Our target is a bacterial acetyltransferase of the GNAT family, or possibly one domain of it.

Here is the target's sequence: MKIEFRQAKKQDIDRCIEVRGLTSDNQFTKNDLAAIGVTAVSWSPLIENSEIVGSVALDKNIIVGFCFGESVTGEILVLAVLSGYERFGIGKELLSSASKQLFTMGHKELYLAASATPVVRSYGFYRRVGWQPTNTYNDDGDEILTLNKYAT

And here is the starting design, a 73-residue minibinder: NRLERLLEEFEKKAKKVKDYAEMRELFKDFRDDYDEAADAVDDEDLARRILLRVRQAAREKLEEILGFAYIIQ

The two are predicted to dock like this:
């Protein structure tokens, strides 16, 4: 398996929306995303202007995963990998690439909200790739994790 | 205290933000002042909670301006 990685472009958004509906858990269909206003039309200008930045993973030119971050606050908004492509280090590389873009924009600290439940797969994943707990939680009970630019 | 005043100032100014570029500048200005104030206070939990509230306020305003929620976890 040879996975290529690159910076996300506005043309990728339709396929990223499709992939988001094909993940193993926490699926959001195209209609689910459209209902909250997430569409190629709404996100294209954000990507084009570097207001949302991110990375995509490709298998034979087909996007199989992505990660997006928000440029004002340095939040990682979403990390999704297609069912069947999990456990090959794709999520780690996607997250690293999106994080690097945000650090290059001048952020010293990035953050994300993730499940606070230790048995959930993401709990260990983010910690293994260097994200640190803050002992703060959002209104949904998700844990706020951070990554400092100089933590590596 | 200084951190609570920074939060109140941010929330007031954020209500008047009209686009993404304005929010970026407002958050950057807040973050510079925040870093100074957080270093001076001996209360890391308060500093983190203030930052979380500012991040939430920024996100909510940007979603309002753009007409959608962009958290798609």
């Amino acid at each position: 398996m040879k996975i290529e990685f690159r910076q996300a472009k506005k043309q990728d958004i339709d396929r990223c929306i499709e992939v988001r509906g094909l993940t193993s858990d926490n699926q959001f269909t195209k209609n689910d995303l459209a209902a909250i206003g997430v569409t190629a039309v709404s996100w294209s200008p954000l990507i084009e202007n570097s207001e949302i930045v991110g990375s995509v993973a490709l298998d034979k030119n087909i996007i199989v995963g992505f990660c997006f971050g928000e440029s004002v606050t340095g939040e990682i908004l979403v990390l999704a990998v297609l069912s069947g492509y999990e456990r090959f280090g794709i999520g780690k590389e996607l997250l690293s690439s999106a994080s690097k873009q945000l650090f290059t924009m001048g952020h010293k600290e990035l953050y994300l909200a993730a499940s606070a439940t230790p048995v959930v797969r993401s709990y260990g994943f983010y910690r293994r790739v260097g994200w640190q707990p803050t002992n703060t939680y959002n209104d949904d009970g998700d844990e706020i994790l951070t990554l400092n630019k100089y933590a590596t | 205290n200084r951190l609570e005043r920074l939060l109140e100032e941010f929330e007031k100014k954020a209500k008047k933000v009209k686009d993404y570029a304005e929010m970026r500048e407002l958050f950057k200005d807040f973050r510079d002042d925040y870093d100074e104030a957080a270093d001076a206070v001996d209360d890391e939990d308060l500093a983190r909670r203030i930052l979380l509230r500012v991040r939430q306020a920024a996100r909510e305003k940007l979603e309002e301006i753009l007409g959608f929620a962009y958290i798609i976890q």

The site has two parts. The binder's second and third helices lie against target V72, T73 and Y111, near the acidic E75 and E109. The binder's C-terminal tail reaches a more hydrophobic region lined by target L33, V38, W43, L46 and L77.

Every structure and outcome here comes from a computer prediction, and none from an experiment. We compare each variant with its parent, the best design up to that point.

## Variant 1

We begin with R24H/R55E/A69Q, and the predicted hold on the target is far looser. In the parent, binder R24 hydrogen-bonds to target S71, R55 forms a salt bridge with target E109, and A69 pairs its backbone with target I36. The variant cannot be placed reliably, so we have no new contacts to read. A glutamate facing E109 could be repelled, but that substitution is not isolated.

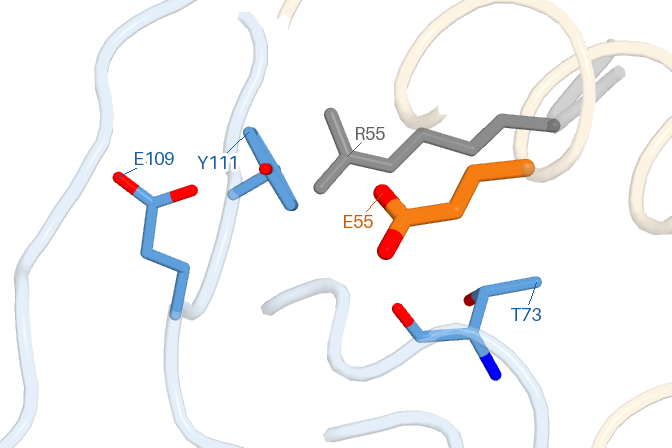
R55E beside target T73, E109 and Y111, with the old side chain gray, the new one orange and target residues blue. Here and below, any dashes link polar atoms that lie close in one sampled model; the description keeps to bonds found in a majority of the models.

## Variant 2

With L52T/I71L, the modelled grip tightens. On the third helix, L52 packed against target I144, whereas threonine touches target T136 and hydrogen-bonds to it. In the tail, position 71 moves from target L77 to F28 and L33. Either the polar pairing or the reshaped hydrophobic contact could outweigh the loss of binder R31's salt bridge to target E109. This becomes the parent.

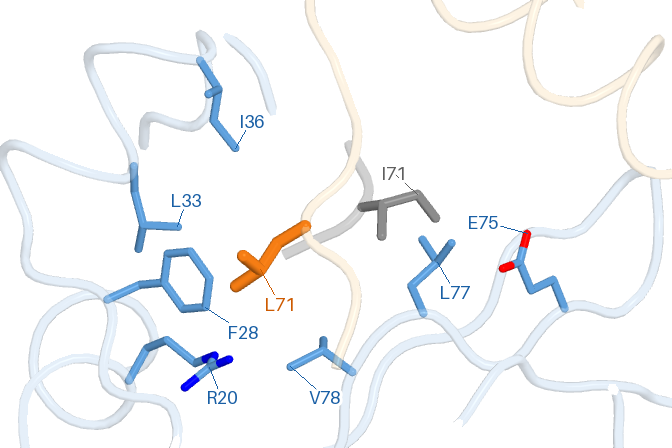
I71L among target F28, L33, L77 and their neighbors.

## Variant 3

For Y20S, the prediction is weakened binding. The tyrosine, on the second helix, lies across target E51, E70 and V72. Serine hydrogen-bonds to E51 but reaches neither of the others, and binder R55 loses its salt bridge. The new hydrogen bond apparently cannot replace the lost nonpolar surface, and we keep the parent.

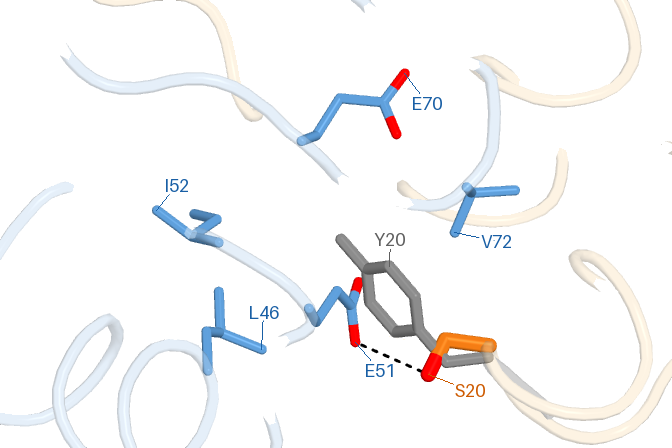
Y20S with target E51, E70 and V72.

## Variant 4

The A58G/R59G/F68Q mutant is expected to bind less avidly than the parent. Binder A58 only grazed the target, but R59 had a salt bridge to target E75, and neither glycine keeps a stable contact. In the tail, F68 rested on target G37, S42, W43 and L46, while glutamine finds only I36. Glycines also tend to destabilize helices, so several causes are plausible.

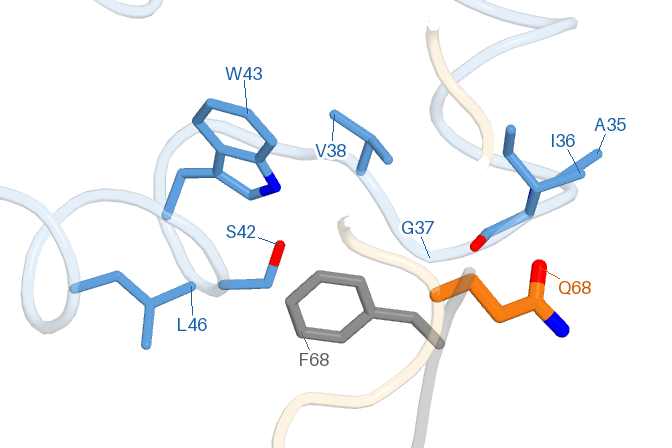
F68Q near target I36, W43 and L46.

## Variant 5

Now F68N alone: its computed affinity is far lower. The phenylalanine ring covered the patch around target W43 and L46, and the small, polar asparagine makes no lasting contact at all. With nothing else changed, we can infer that this ring is an important anchor for the tail.

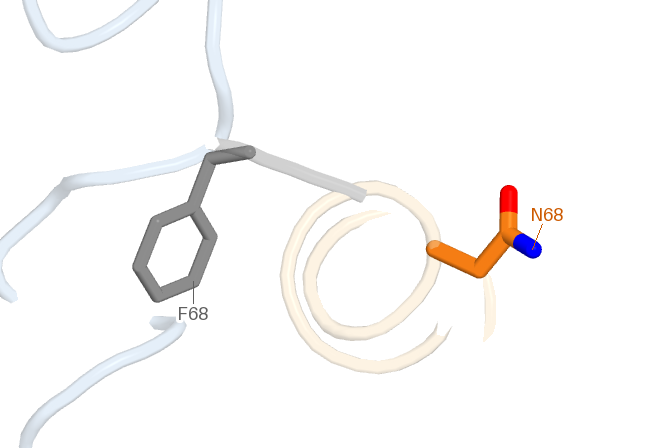
F68N, with the parent laid onto the variant's pose.

## Variant 6

The change to Y70R/Q73V loosens the predicted hold. Binder Y70 gives up packing on target I52 and L77, and the arginine forms a salt bridge with target D142. The terminal residue only brushes the target, as glutamine or as valine. Perhaps an exposed charge pair is a poor trade for aromatic packing, though the valine may contribute.

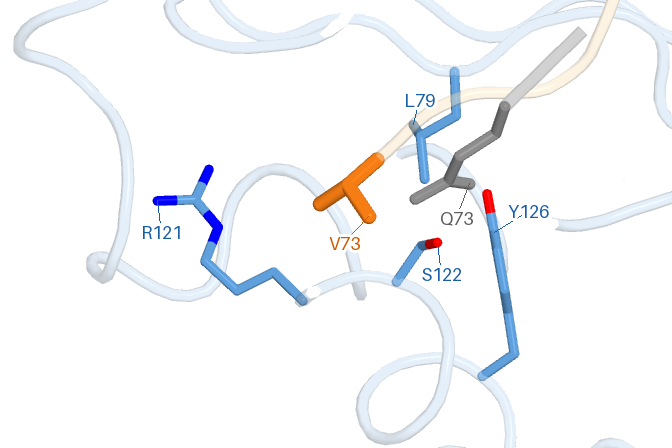
Q73V near target L79, S122 and Y126, with the parent laid onto the variant's pose.

## Variant 7

The modelled grip of Q56R/F68R/I72V loosens sharply. Binder Q56 was at the margin of the interface, and arginine there gains a salt bridge to target D139. But R68 keeps none of the ring's hydrophobic contacts, and position 72 goes from faint contact to nothing steady. This resembles F68N, although the substitutions cannot be separated.

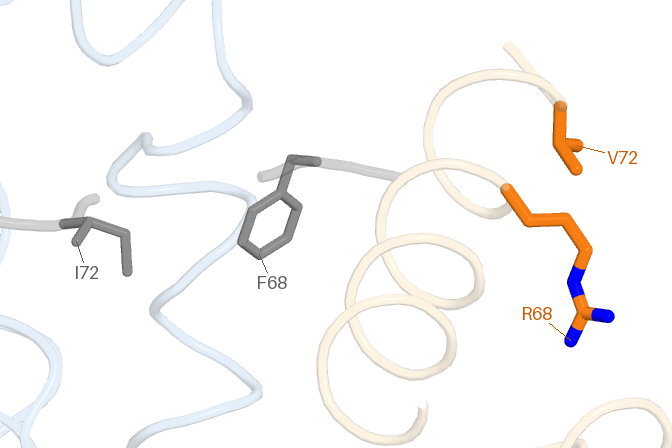
F68R and I72V, with the parent laid onto the variant's pose.

## Variant 8

For Y20N/A58H/L62R, the call is much weaker predicted binding. Like serine before it, binder N20 hydrogen-bonds to target E51 and abandons E70 and V72. H58 settles against target T73. Binder L62 leaves target V72, and its replacement bridges E70 and E75, while binder R59 loses E75. The new arginine may simply displace an existing partner, at the cost of hydrophobic packing.

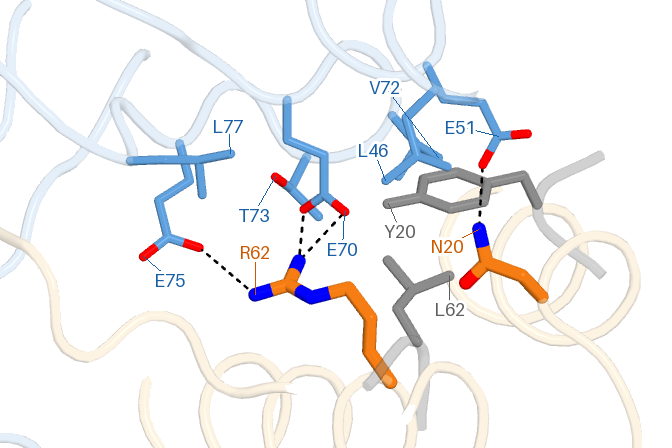
Y20N and L62R around target E51, E70, V72 and E75.

## Variant 9

The Y20V/R48Q/L66A mutant should, by prediction, bind more avidly. Binder V20 touches only target E51. Q48 stays on target T134 but drops the salt bridge to E109, which binder R31 picks up. A66 scarcely reaches target L46, where leucine had packed. Meanwhile, binder R24 gains a hydrogen bond to the backbone of target S71, and F68 shifts away from target W43.

The substituted residues all lose contact, so the gain may come from this resettling. Evidently position 20 can do without tyrosine, at least in this combination. We carry all three substitutions forward.

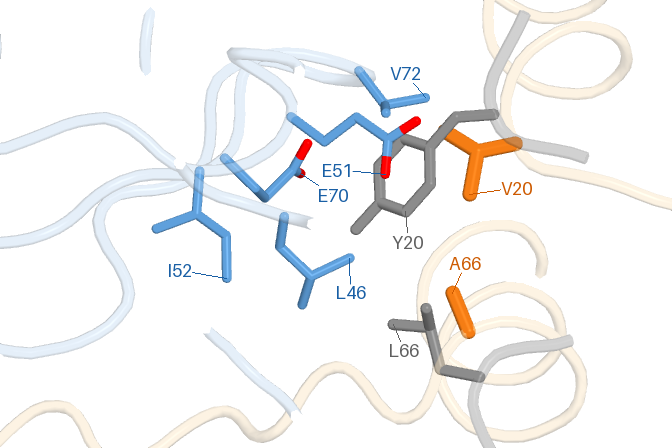
Y20V and L66A with target L46, E51 and V72.

## Variant 10

With A66I, the computed affinity is about the same as the parent's. Isoleucine restores packing on target L46 at the end of the third helix, but binder F68 slips off target E70 and V72. The gains and losses may cancel, and alanine stays.

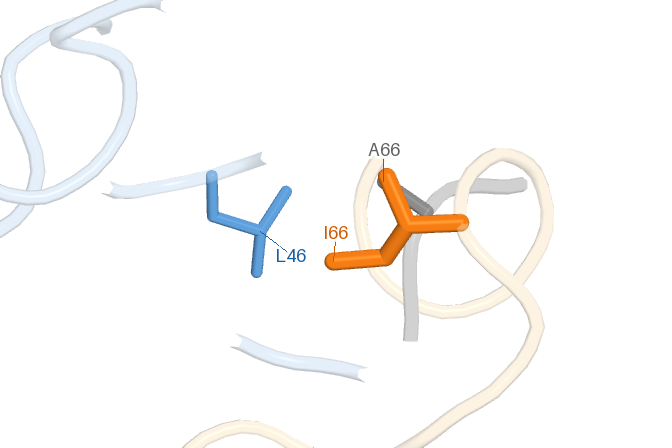
A66I beside target L46.

## Variant 11

Changing to L51E/F68L makes the predicted hold far looser. Binder L51 only skimmed target E109. Glutamate hydrogen-bonds to target Y111 but puts a negative charge beside E109, and binder R31 and R55 both lose their salt bridges there. L68 keeps target L46, exchanging E70 and V72 for I52 and L77. Charge repulsion is a reasonable suspect, and so is the missing ring.

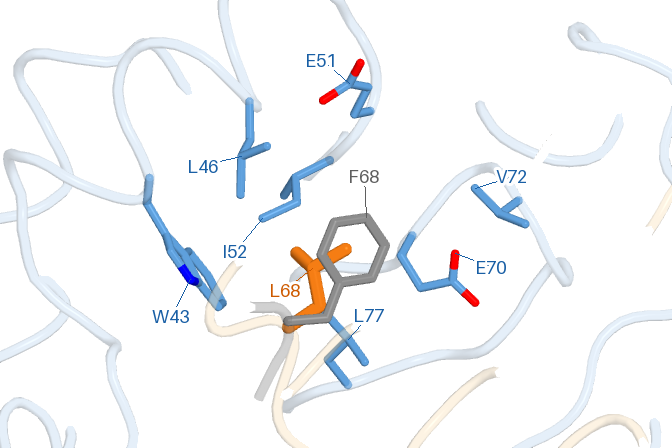
F68L among target L46, I52, E70, V72 and L77.

## Variant 12

The modelled grip of Q56V neither tightens nor loosens appreciably. Glutamine lies against target D139, and valine against the neighboring N138. This helix position appears to accept either polar or nonpolar contact with the loop, and the parent keeps Q56.

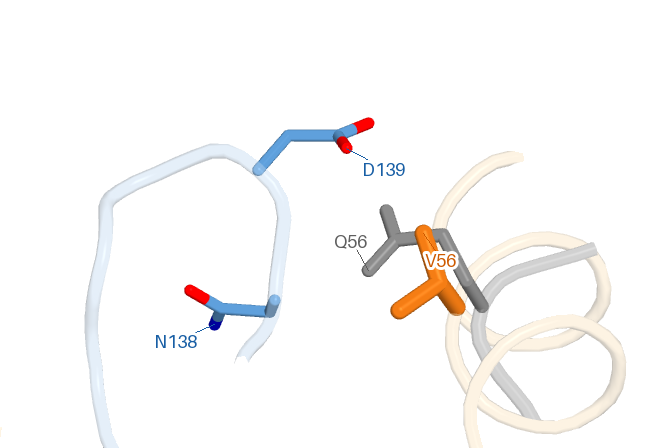
Q56V with target N138 and D139.

## Variant 13

For M23V/R24Y/Y70H, predicted binding is greatly weakened. Binder M23 reached target V72, which the shorter valine no longer does. Y24 packs on target E51, E70 and V72 and hydrogen-bonds to E70, but gives up arginine's hydrogen bonds to S71. H70 moves from target E75 and L77 to A113. Binder L62 also leaves target V72, so disrupted packing around that loop is one possible explanation.

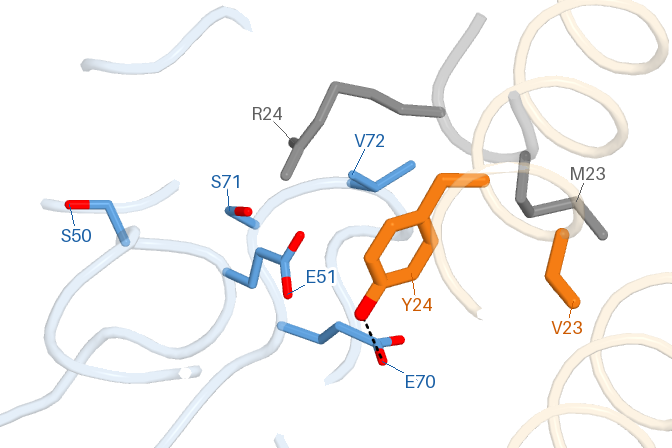
R24Y and M23V around target E70, S71 and V72.

## Variant 14

The R55V/A66V mutant is expected to bind less avidly. Binder V55 still packs on target Y111 but cannot form arginine's salt bridge to E109. V66 fills in against target L46, much as isoleucine did with little effect. That points toward the lost salt bridge, though neither valine is tested alone.

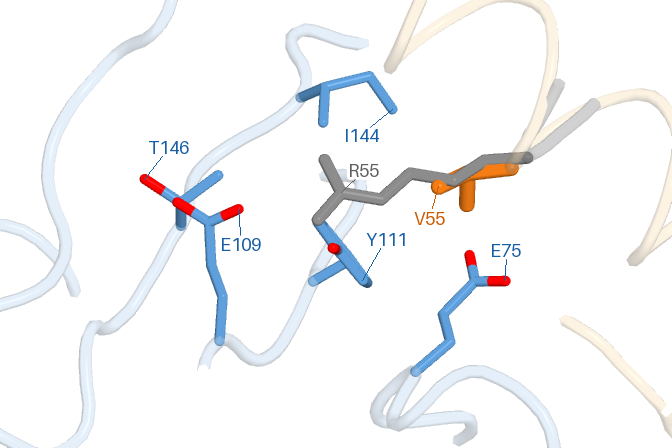
R55V with target E109 and Y111.

## Variant 15

With Q48L/L62R/Y70L, the computed affinity is far lower. Binder position 48 loosens its contact with target T134. R62 again leaves target V72 for salt bridges, now with E51 and E70, and L70 moves from target E75 and L77 to V78. The whole pose shifts, pulling binder F68 off target E70 and V72, so we cannot assign the loss to one substitution.

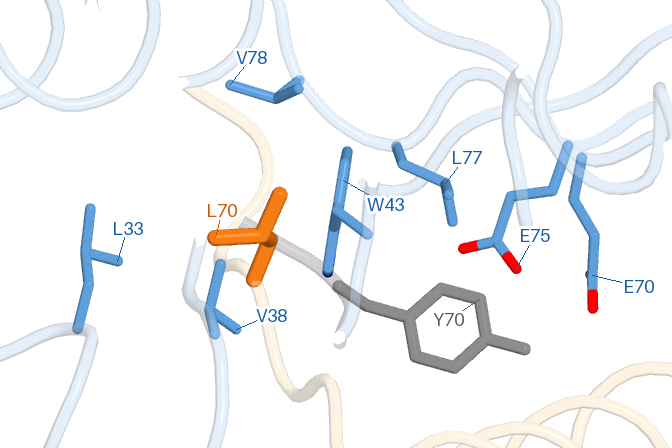
Y70L near target E75, L77 and V78.

## Variant 16

The change is I72G, and the predicted hold is tighter. The isoleucine had no stable contact in this parent. Glycine forms backbone-to-backbone hydrogen bonds with target L77 and L79, while binder G67 bonds to target W43 and Y70 to the backbone of target A113. Removing a branched side chain probably lets the tail approach the target's strand and pair with it. This is our new parent.

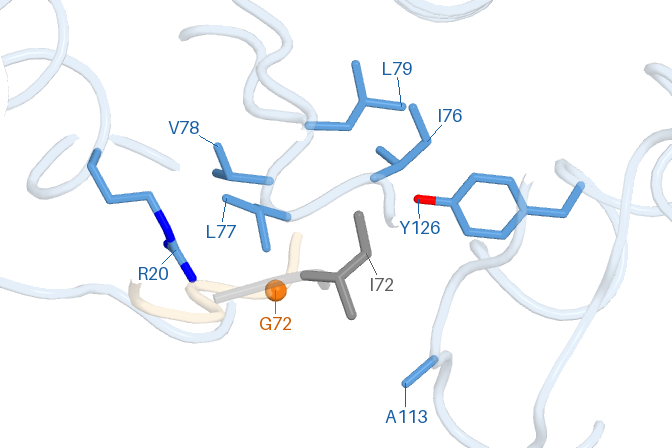
I72G beside target L77, V78 and L79.

## Variant 17

The modelled grip of T52D/A69V loosens. Binder D52 keeps the hydrogen bond to target T136 but loses threonine's packing. V69 presses on target I36 and V38, which alanine only grazed, while binder Q73 comes off target L79. Extra bulk may unsettle the tail, or aspartate may suit this acidic surface poorly; the contacts do not decide. The parent stands.

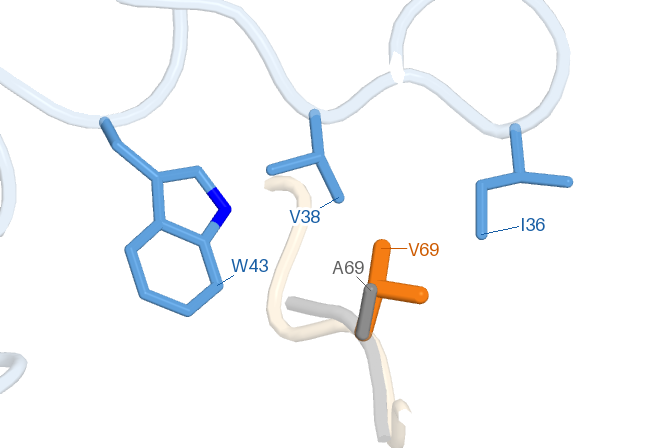
A69V with target I36, V38 and W43.

## The design and its target

The best design overall is variant 16, which carries Y20V/R48Q/L52T/L66A/I71L/I72G. It is predicted to bind far better than the starting design, with a confidently modelled interface.

Its sequence is: NRLERLLEEFEKKAKKVKDVAEMRELFKDFRDDYDEAADAVDDEDLAQRILTRVRQAAREKLEEIAGFAYLGQ

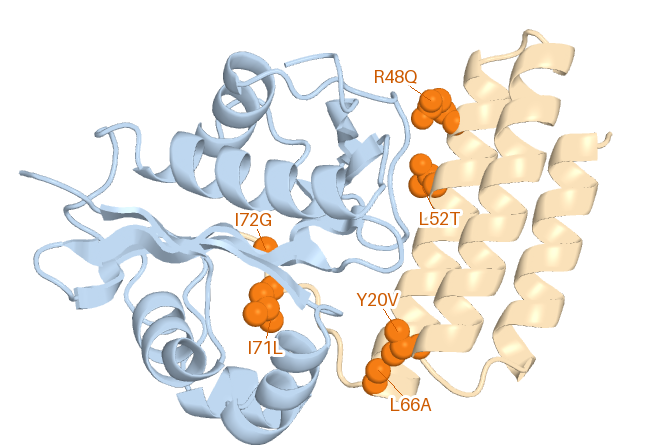
The whole complex, with the target pale blue, the binder pale orange and the side chains that differ from the start as orange spheres.

So what does this target want? In the binder's tail, the predictions favor phenylalanine at 68, against target L46 and V72, and glycine at 72, pairing with the target's strand at L77 and L79. Both rest on single substitutions. The best design also has Y70 on target L77 and A113, and L71 among target L33, V38, W43 and V78.

Along the helices, where the evidence comes mostly from combined substitutions, the predictions favor nonpolar M23 and L62 on target V72, R24 bonding to target S71, and a small threonine at 52 against target T136. Arginines at 31 and 55 complement target E109, and one at 59 complements target E75. Binder positions 56 and 66 look tolerant.

The predictions discourage small polar residues at binder position 20, acidic ones near target E109, and giving up the ring at 68. They also caution against trading packing for new salt bridges, as with arginine at 62 or 70.